Biochemist: The target is a ModE family transcriptional regulator from Campylobacter: MQLSARNQLLVEISEVKRGAVNSEIIAKLDEGENLRAIITEQSEEALGLTVNKKVLFIFKASSVILGKVSNEKDLLISAANKIKGKVCDIKLGAVNAEVIIQTRSNHKISSIITNESVKNLDIKMGDEVLALIKASNILIGVNK

The starting nanobody, numbered sequentially along its chain, is: EVQLVESGGGLVQAGGSLRLSCVASGISIKNALMAWYRQPPGNERDWVATISVVGTYYADSVKGRFTVSRDNAKNTLYLQMNSLEPEDTATYYCWDYWRKIWGQGTLVTVSS

Computed backbone of the complex, before any changes:
């Protein structure tokens, strides 16, 4: 199956927190850095999600918010995933830009933001940025 | 220990070519976000080229003349420098963005 979502990260599950309605799936990206997904308990059971299983965390580039630290007393944010990355590609379109970041673990995360946002945040190659990703926006794929 | 070691610098006439190497030890640079910088005599370090998991990127002053590449099996970053100009005279450094490690540098002198 080929997917239109630009972010398909191969990760290993480190923890499964099963709830009555939803399950939280935690995967390790790097030492001290995790990626969290919240899916239904039914989906978690049906996919057989267990610790040490390798899975795809799947999310759209338009669901990634980029932040750039410009003030030490910055806004506290509710996003479960706050992933540091360095800008490694900027592809300007007519209205929107694709900004690709590379994490410390060498994962690539693609974001789609407006050209105005690229300008306002002064996003440049090599800049350190924070990728904000809601756990509920992540799908989990398993290969048979 | 963890280190980056550049080599391949030297004296070359304008129009010539050199290939620089940066050998990593104690760490893997496979898929790592890496760059080449250069420091002309009496000046600050200037960005030259970057290699990422997505592709390669070049400063305007070197575009079309320089090529950055990586050999994962040898854990080595390369900079192929063609059509060298006297303005390319500098000490060249490799850089690991996330580990924040510089090599010790290799001197390139381009004579007219």

Structural biologist: Every structure and change in binding we discuss is a prediction, not a measurement.

Biochemist: What does S52->Y + Y97->Q + W98->A do to the binder?

Structural biologist: It underperforms the start in silico by a wide margin. Originally, S52 in CDR2 rests against target C88, and Y97 in CDR3 against target K86. W98 lies against target K84, G85, K86, T103 and R104, and hydrogen-bonds to the backbone of Q102 and T103. The mutant cannot be placed reliably. Losing the tryptophan is a plausible cause, but the substitutions cannot be separated here.

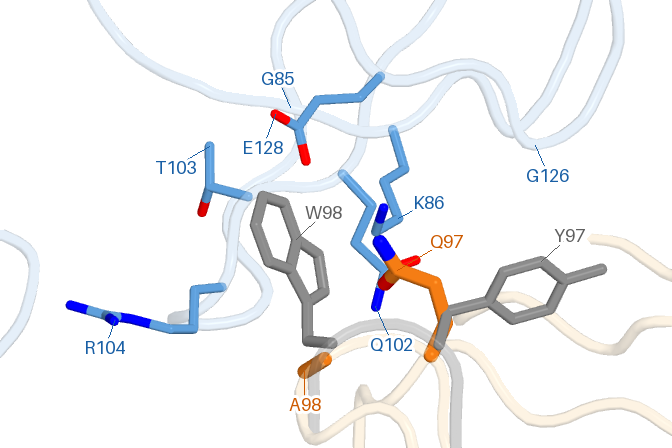
W98->A and Y97->Q are overlaid on the starting pose near target K86, Q102 and R104, with old side chains gray, new ones orange and target residues blue. Throughout, dashed lines are the polar contacts of just the one model drawn; the text goes by what most predictions agree on, which may be fewer bonds.

Biochemist: What about S52->N alone?

Structural biologist: It is expected to make little difference. Asparagine keeps the contact with target C88 and adds a hydrogen bond to its backbone. Meanwhile, binder Y57 stops leaning on C88, and binder W98 loses its bond to the backbone of target Q102. Gain and loss may cancel, and the start remains the running best.

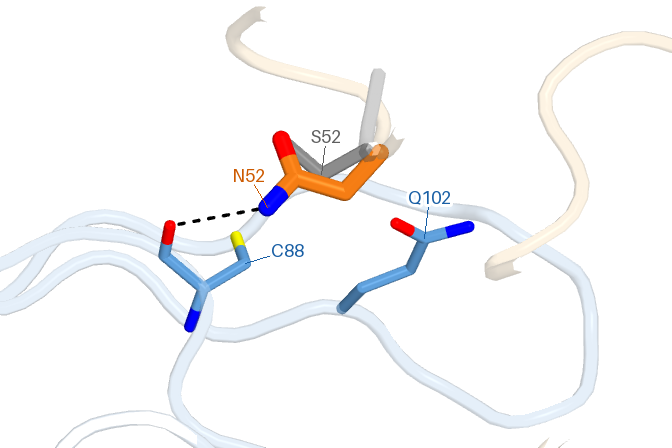
S52->N is shown with target C88 and Q102.

Biochemist: And N31->S, in CDR1?

Structural biologist: That comes out level with the start in silico and is not kept. Either residue touches target N106 and bonds to target Q102 through its own backbone, which probably explains why the side chain matters little.

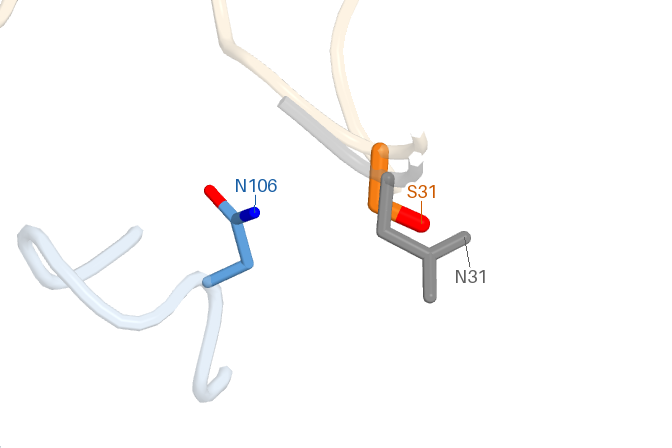
N31->S appears beside target N106.

Biochemist: How does W98->N fare?

Structural biologist: It is expected to hurt greatly, and no dependable binding arrangement emerges. Asparagine can donate a hydrogen bond, but it cannot cover the surface that the indole ring spans between target K84 and R104. That suggests the tryptophan is an anchor.

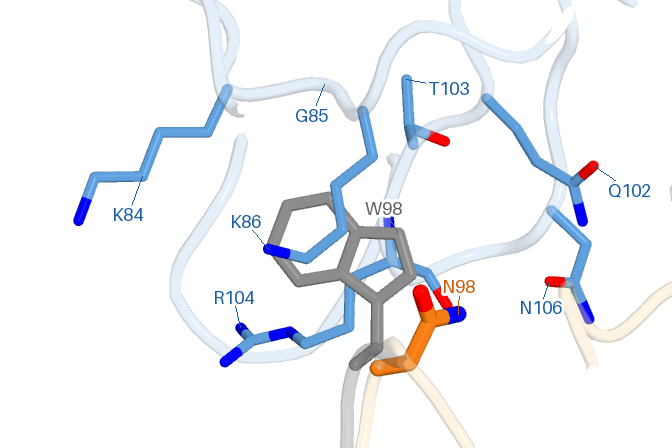
W98->N is overlaid on the starting pose among target K84, K86, Q102 and R104.

Biochemist: What happens with L33->F + V53->T + Y57->R?

Structural biologist: The mutant falls far short of the start in silico. Beforehand, L33 in CDR1 touches target K86. In CDR2, V53 meets target Q102, while Y57 lies against target M125 and hydrogen-bonds to D89 and the C88 backbone. Arginine might seem suited to the acidic D89, but the mutant's placement is too uncertain to show new contacts or single out a culprit.

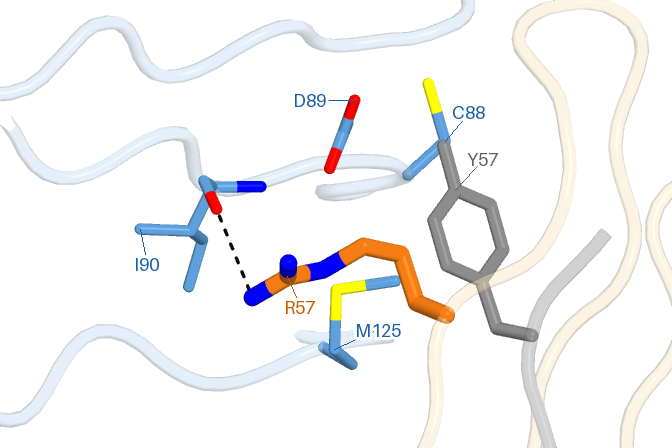
Y57->R is shown with target C88, D89, I90 and M125.

Biochemist: And S52->T + Y57->S + Y97->M?

Structural biologist: This also underperforms heavily in silico, with no trustworthy model of the complex. Serine is probably too short to reach target C88 and D89 as the tyrosine does. The other substitutions alter side chains facing target C88 and K86, so they may share the blame.

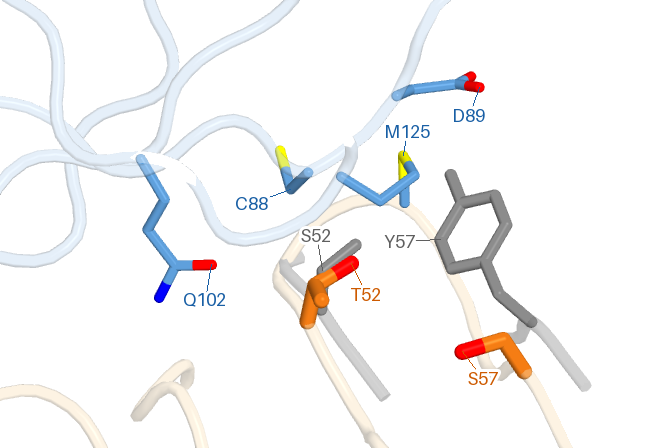
Y57->S and S52->T appear near target C88, D89, Q102 and M125.

Biochemist: What does K100->E do in CDR3?

Structural biologist: It outperforms the start in silico and becomes the running best. The lysine has no lasting contact with the target, whereas glutamate forms a salt bridge with target K86. The backbone of binder Y97 also gains a hydrogen bond to K86. Offering that positive side chain a negative partner is the likely benefit.

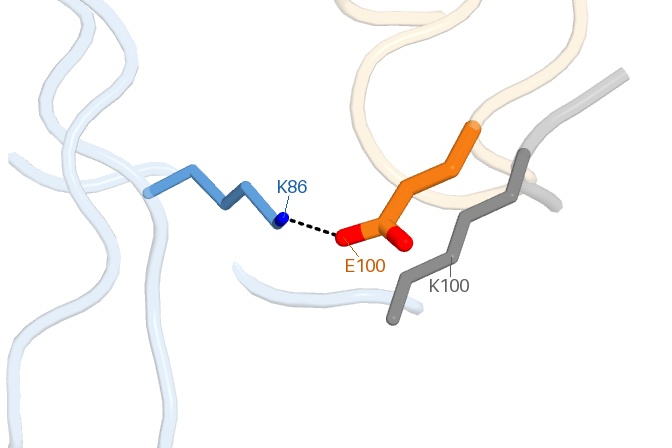
K100->E is shown beside target K86.

Biochemist: With E100 carried forward, what about V53->I + Y57->F + E100->D?

Structural biologist: Together they are expected to hurt a great deal. Isoleucine adds contact with target N106, but phenylalanine, lacking the hydroxyl, sits against target C88 and D89 without hydrogen-bonding to them. The shorter aspartate loses the salt bridge to target K86. Binder Y97 also loses its bond to K86, and binder V54 its contact with D89. The missing polar interactions probably outweigh the added packing.

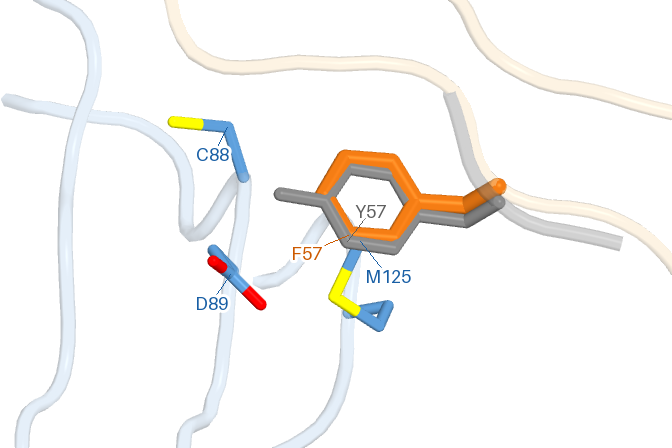
Y57->F appears with target C88, D89 and M125.

Biochemist: How about T50->L + Y57->F + Y97->W?

Structural biologist: In silico, it badly underperforms the running best. Before the change, binder T50 in CDR2 only grazes target M125, and binder Y97 rests on target G126. Larger side chains could crowd those spots, and the hydroxyl at 57 is missing again. With no reliable placement, those explanations remain guesses.

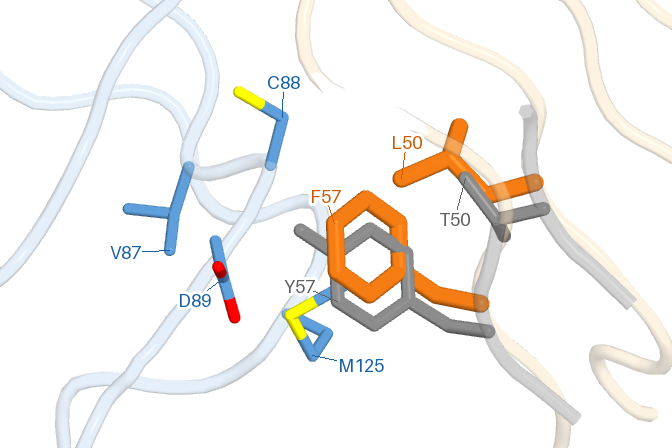
Y57->F and T50->L are shown near target V87, C88, D89 and M125.

Biochemist: What does N31->S do now that E100 is present?

Structural biologist: Again it is expected neither to help nor to hurt. The backbone bond to target Q102 and the contact with target N106 persist, and the running best keeps N31.

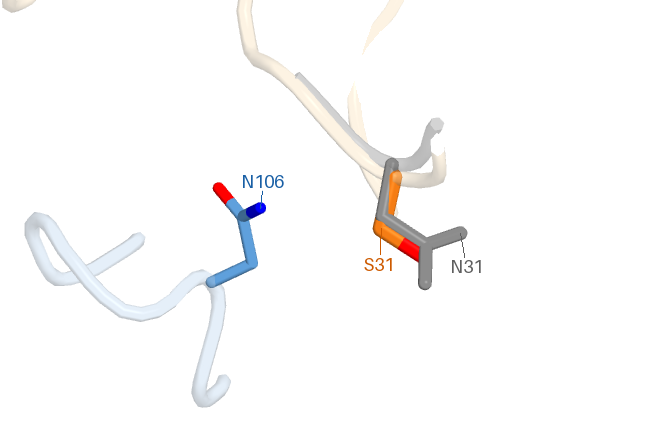
N31->S is drawn next to target N106.

Biochemist: And Y57->H?

Structural biologist: That is expected to help, and it joins E100 in the running best. Histidine preserves the hydrogen bonds to target D89 and the C88 backbone, and still touches target M125. Its ring no longer presses against C88, which binder V54 now contacts. A smaller ring that can still hydrogen-bond may let CDR2 settle more comfortably.

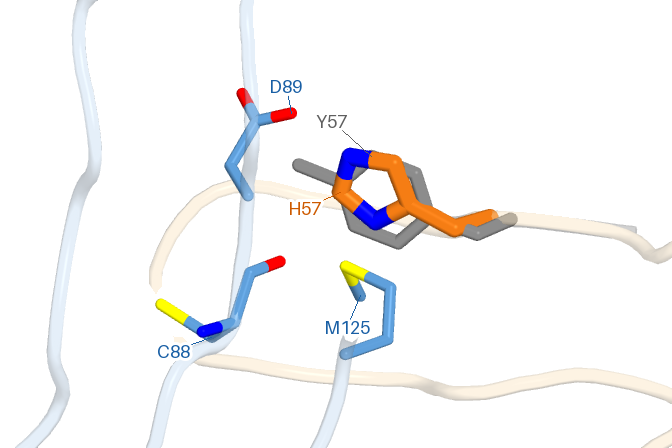
Y57->H is shown with target C88, D89 and M125.

Biochemist: What comes of N31->S + L33->F + S52->N?

Structural biologist: This mutant outperforms the running best in silico, so all three substitutions carry forward. Leucine touches target K86 and Q102, and the broader phenylalanine extends that coverage to V87 and C88. Binder N52 adds a hydrogen bond to the C88 backbone, while S31 keeps the existing contacts. Elsewhere, binder V53 gains contact with target K108, H57 stops packing against target D89, and W98 loses a backbone bond to target R104. A closer fit around C88 could explain the gain, though no substitution can take the credit alone.

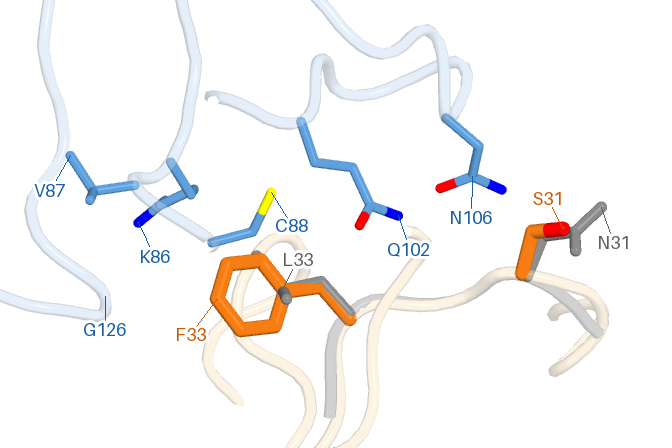
L33->F and N31->S appear with target K86, V87, C88, Q102 and N106.

Biochemist: From there, what does S31->R do?

Structural biologist: It performs about the same in silico, so S31 stays. Arginine retains the contacts with target Q102 and N106 and adds a hydrogen bond to the N106 backbone. The cost of restraining a long, flexible side chain may offset that bond.

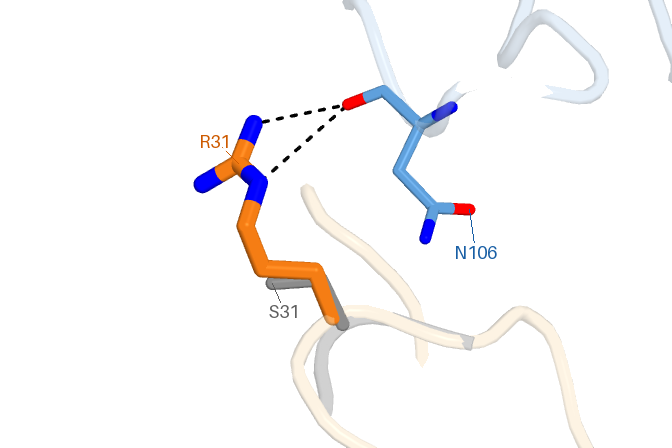
S31->R is shown beside target N106.

Biochemist: And S31->I + N52->K + W98->F?

Structural biologist: That combination is expected to hurt severely, and the binder finds no convincing position. Phenylalanine is smaller than tryptophan and lacks the ring NH for bonding to the target backbone at Q102 and T103. Lysine may also be too long for the site by target C88. Their separate effects are unresolved.

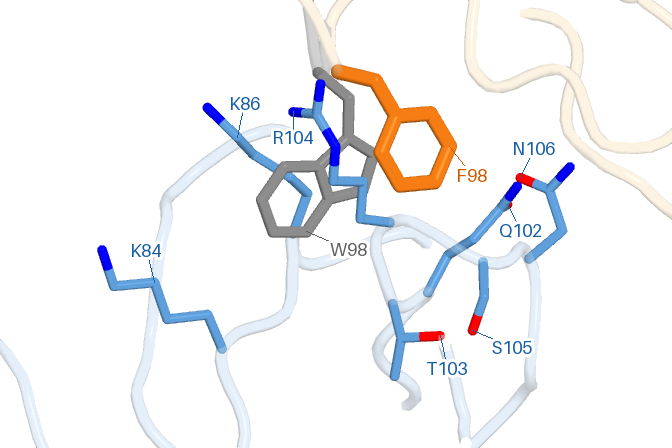
W98->F is overlaid on the earlier pose near target K84, K86, Q102 and R104.

Biochemist: How does S31->N + N52->T + V54->L compare?

Structural biologist: It underperforms the running best by a large margin in silico. Position 31 keeps its contacts, and leucine adds target K108 to the C88, D89 and I100 that valine already touches. However, threonine loses the hydrogen bond to the C88 backbone, and binder H57 loses its bond to D89. Extra packing again seems a poor trade for hydrogen bonds.

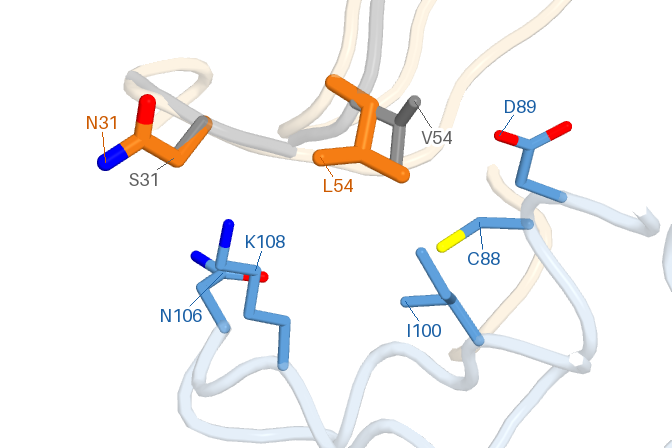
V54->L and S31->N are shown with target C88, D89, I100, N106 and K108.

Biochemist: What about N52->Q?

Structural biologist: It is expected to hurt sharply, leaving the binding geometry uncertain. Glutamine has the same amide on a chain one carbon longer. I infer that asparagine has the reach to meet the backbone of target C88, and that there is little room for more.

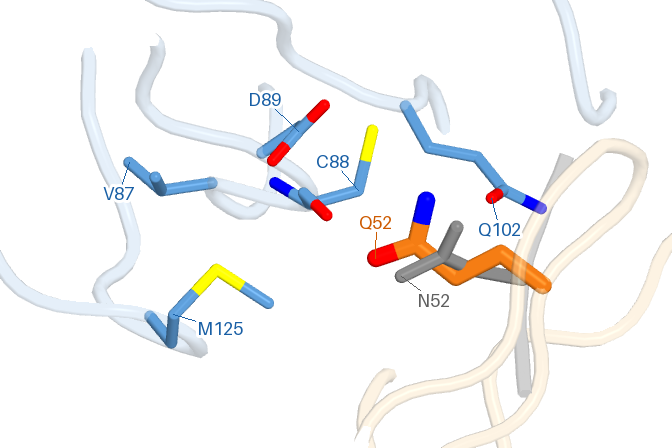
N52->Q is overlaid on the earlier pose near target V87, C88 and D89.

Biochemist: And W98->H?

Structural biologist: It underperforms drastically in silico and cannot be positioned with confidence. Histidine offers an aromatic ring and an NH, but probably too little surface to lie across both target K84 to K86 and T103 to R104, as tryptophan does.

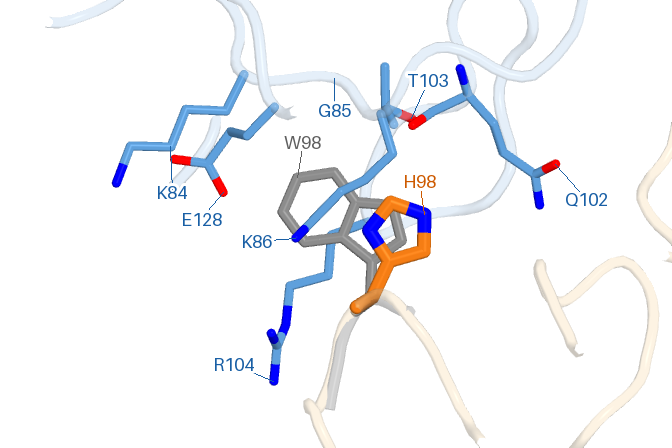
W98->H is overlaid on the earlier pose among target K84, K86, T103 and R104.

Biochemist: Which design is best overall?

Structural biologist: The one carrying N31->S + L33->F + S52->N + Y57->H + K100->E. It far outperforms the start in silico, and its interface is predicted with confidence. Its sequence is: EVQLVESGGGLVQAGGSLRLSCVASGISIKSAFMAWYRQPPGNERDWVATINVVGTHYADSVKGRFTVSRDNAKNTLYLQMNSLEPEDTATYYCWDYWREIWGQGTLVTVSS

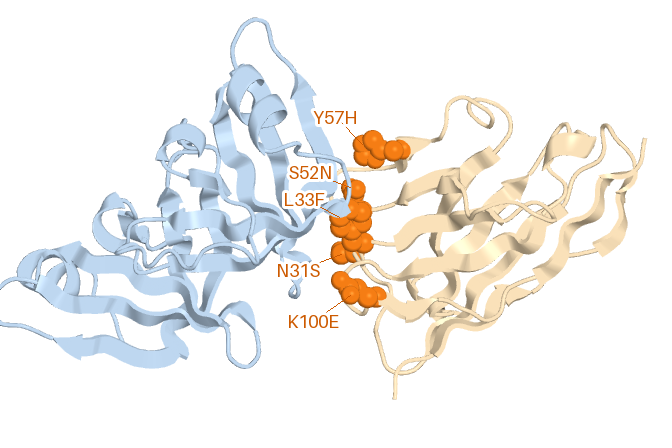
The whole final complex shows the target in pale blue and the binder in pale orange, with side chains that differ from the start as orange spheres.

Biochemist: So what does this target want from a binder?

Structural biologist: In CDR3, the predictions favor tryptophan at 98, combining a broad ring with hydrogen bonding to the target backbone. They also favor glutamate at 100, which reaches target K86 and is expected to help despite sitting near the like charge of target E128.

In CDR2, they favor a short polar side chain at 52, with asparagine bonding to the backbone of target C88, and a hydrogen-bonding ring at 57, preferably histidine, beside target D89 and M125. The valines at 53 and 54 supply packing around target Q102 and I100.

In CDR1, phenylalanine at 33 covers target K86 to C88, although its support comes only from a combined mutant. Position 31 bonds through its backbone and tolerates asparagine, serine or arginine.

The predictions argue against shrinking W98 or lengthening N52. Less directly, since the evidence comes from combinations, they also argue against shortening E100 or giving up the hydrogen bonds to target C88 and D89 for extra hydrophobic bulk.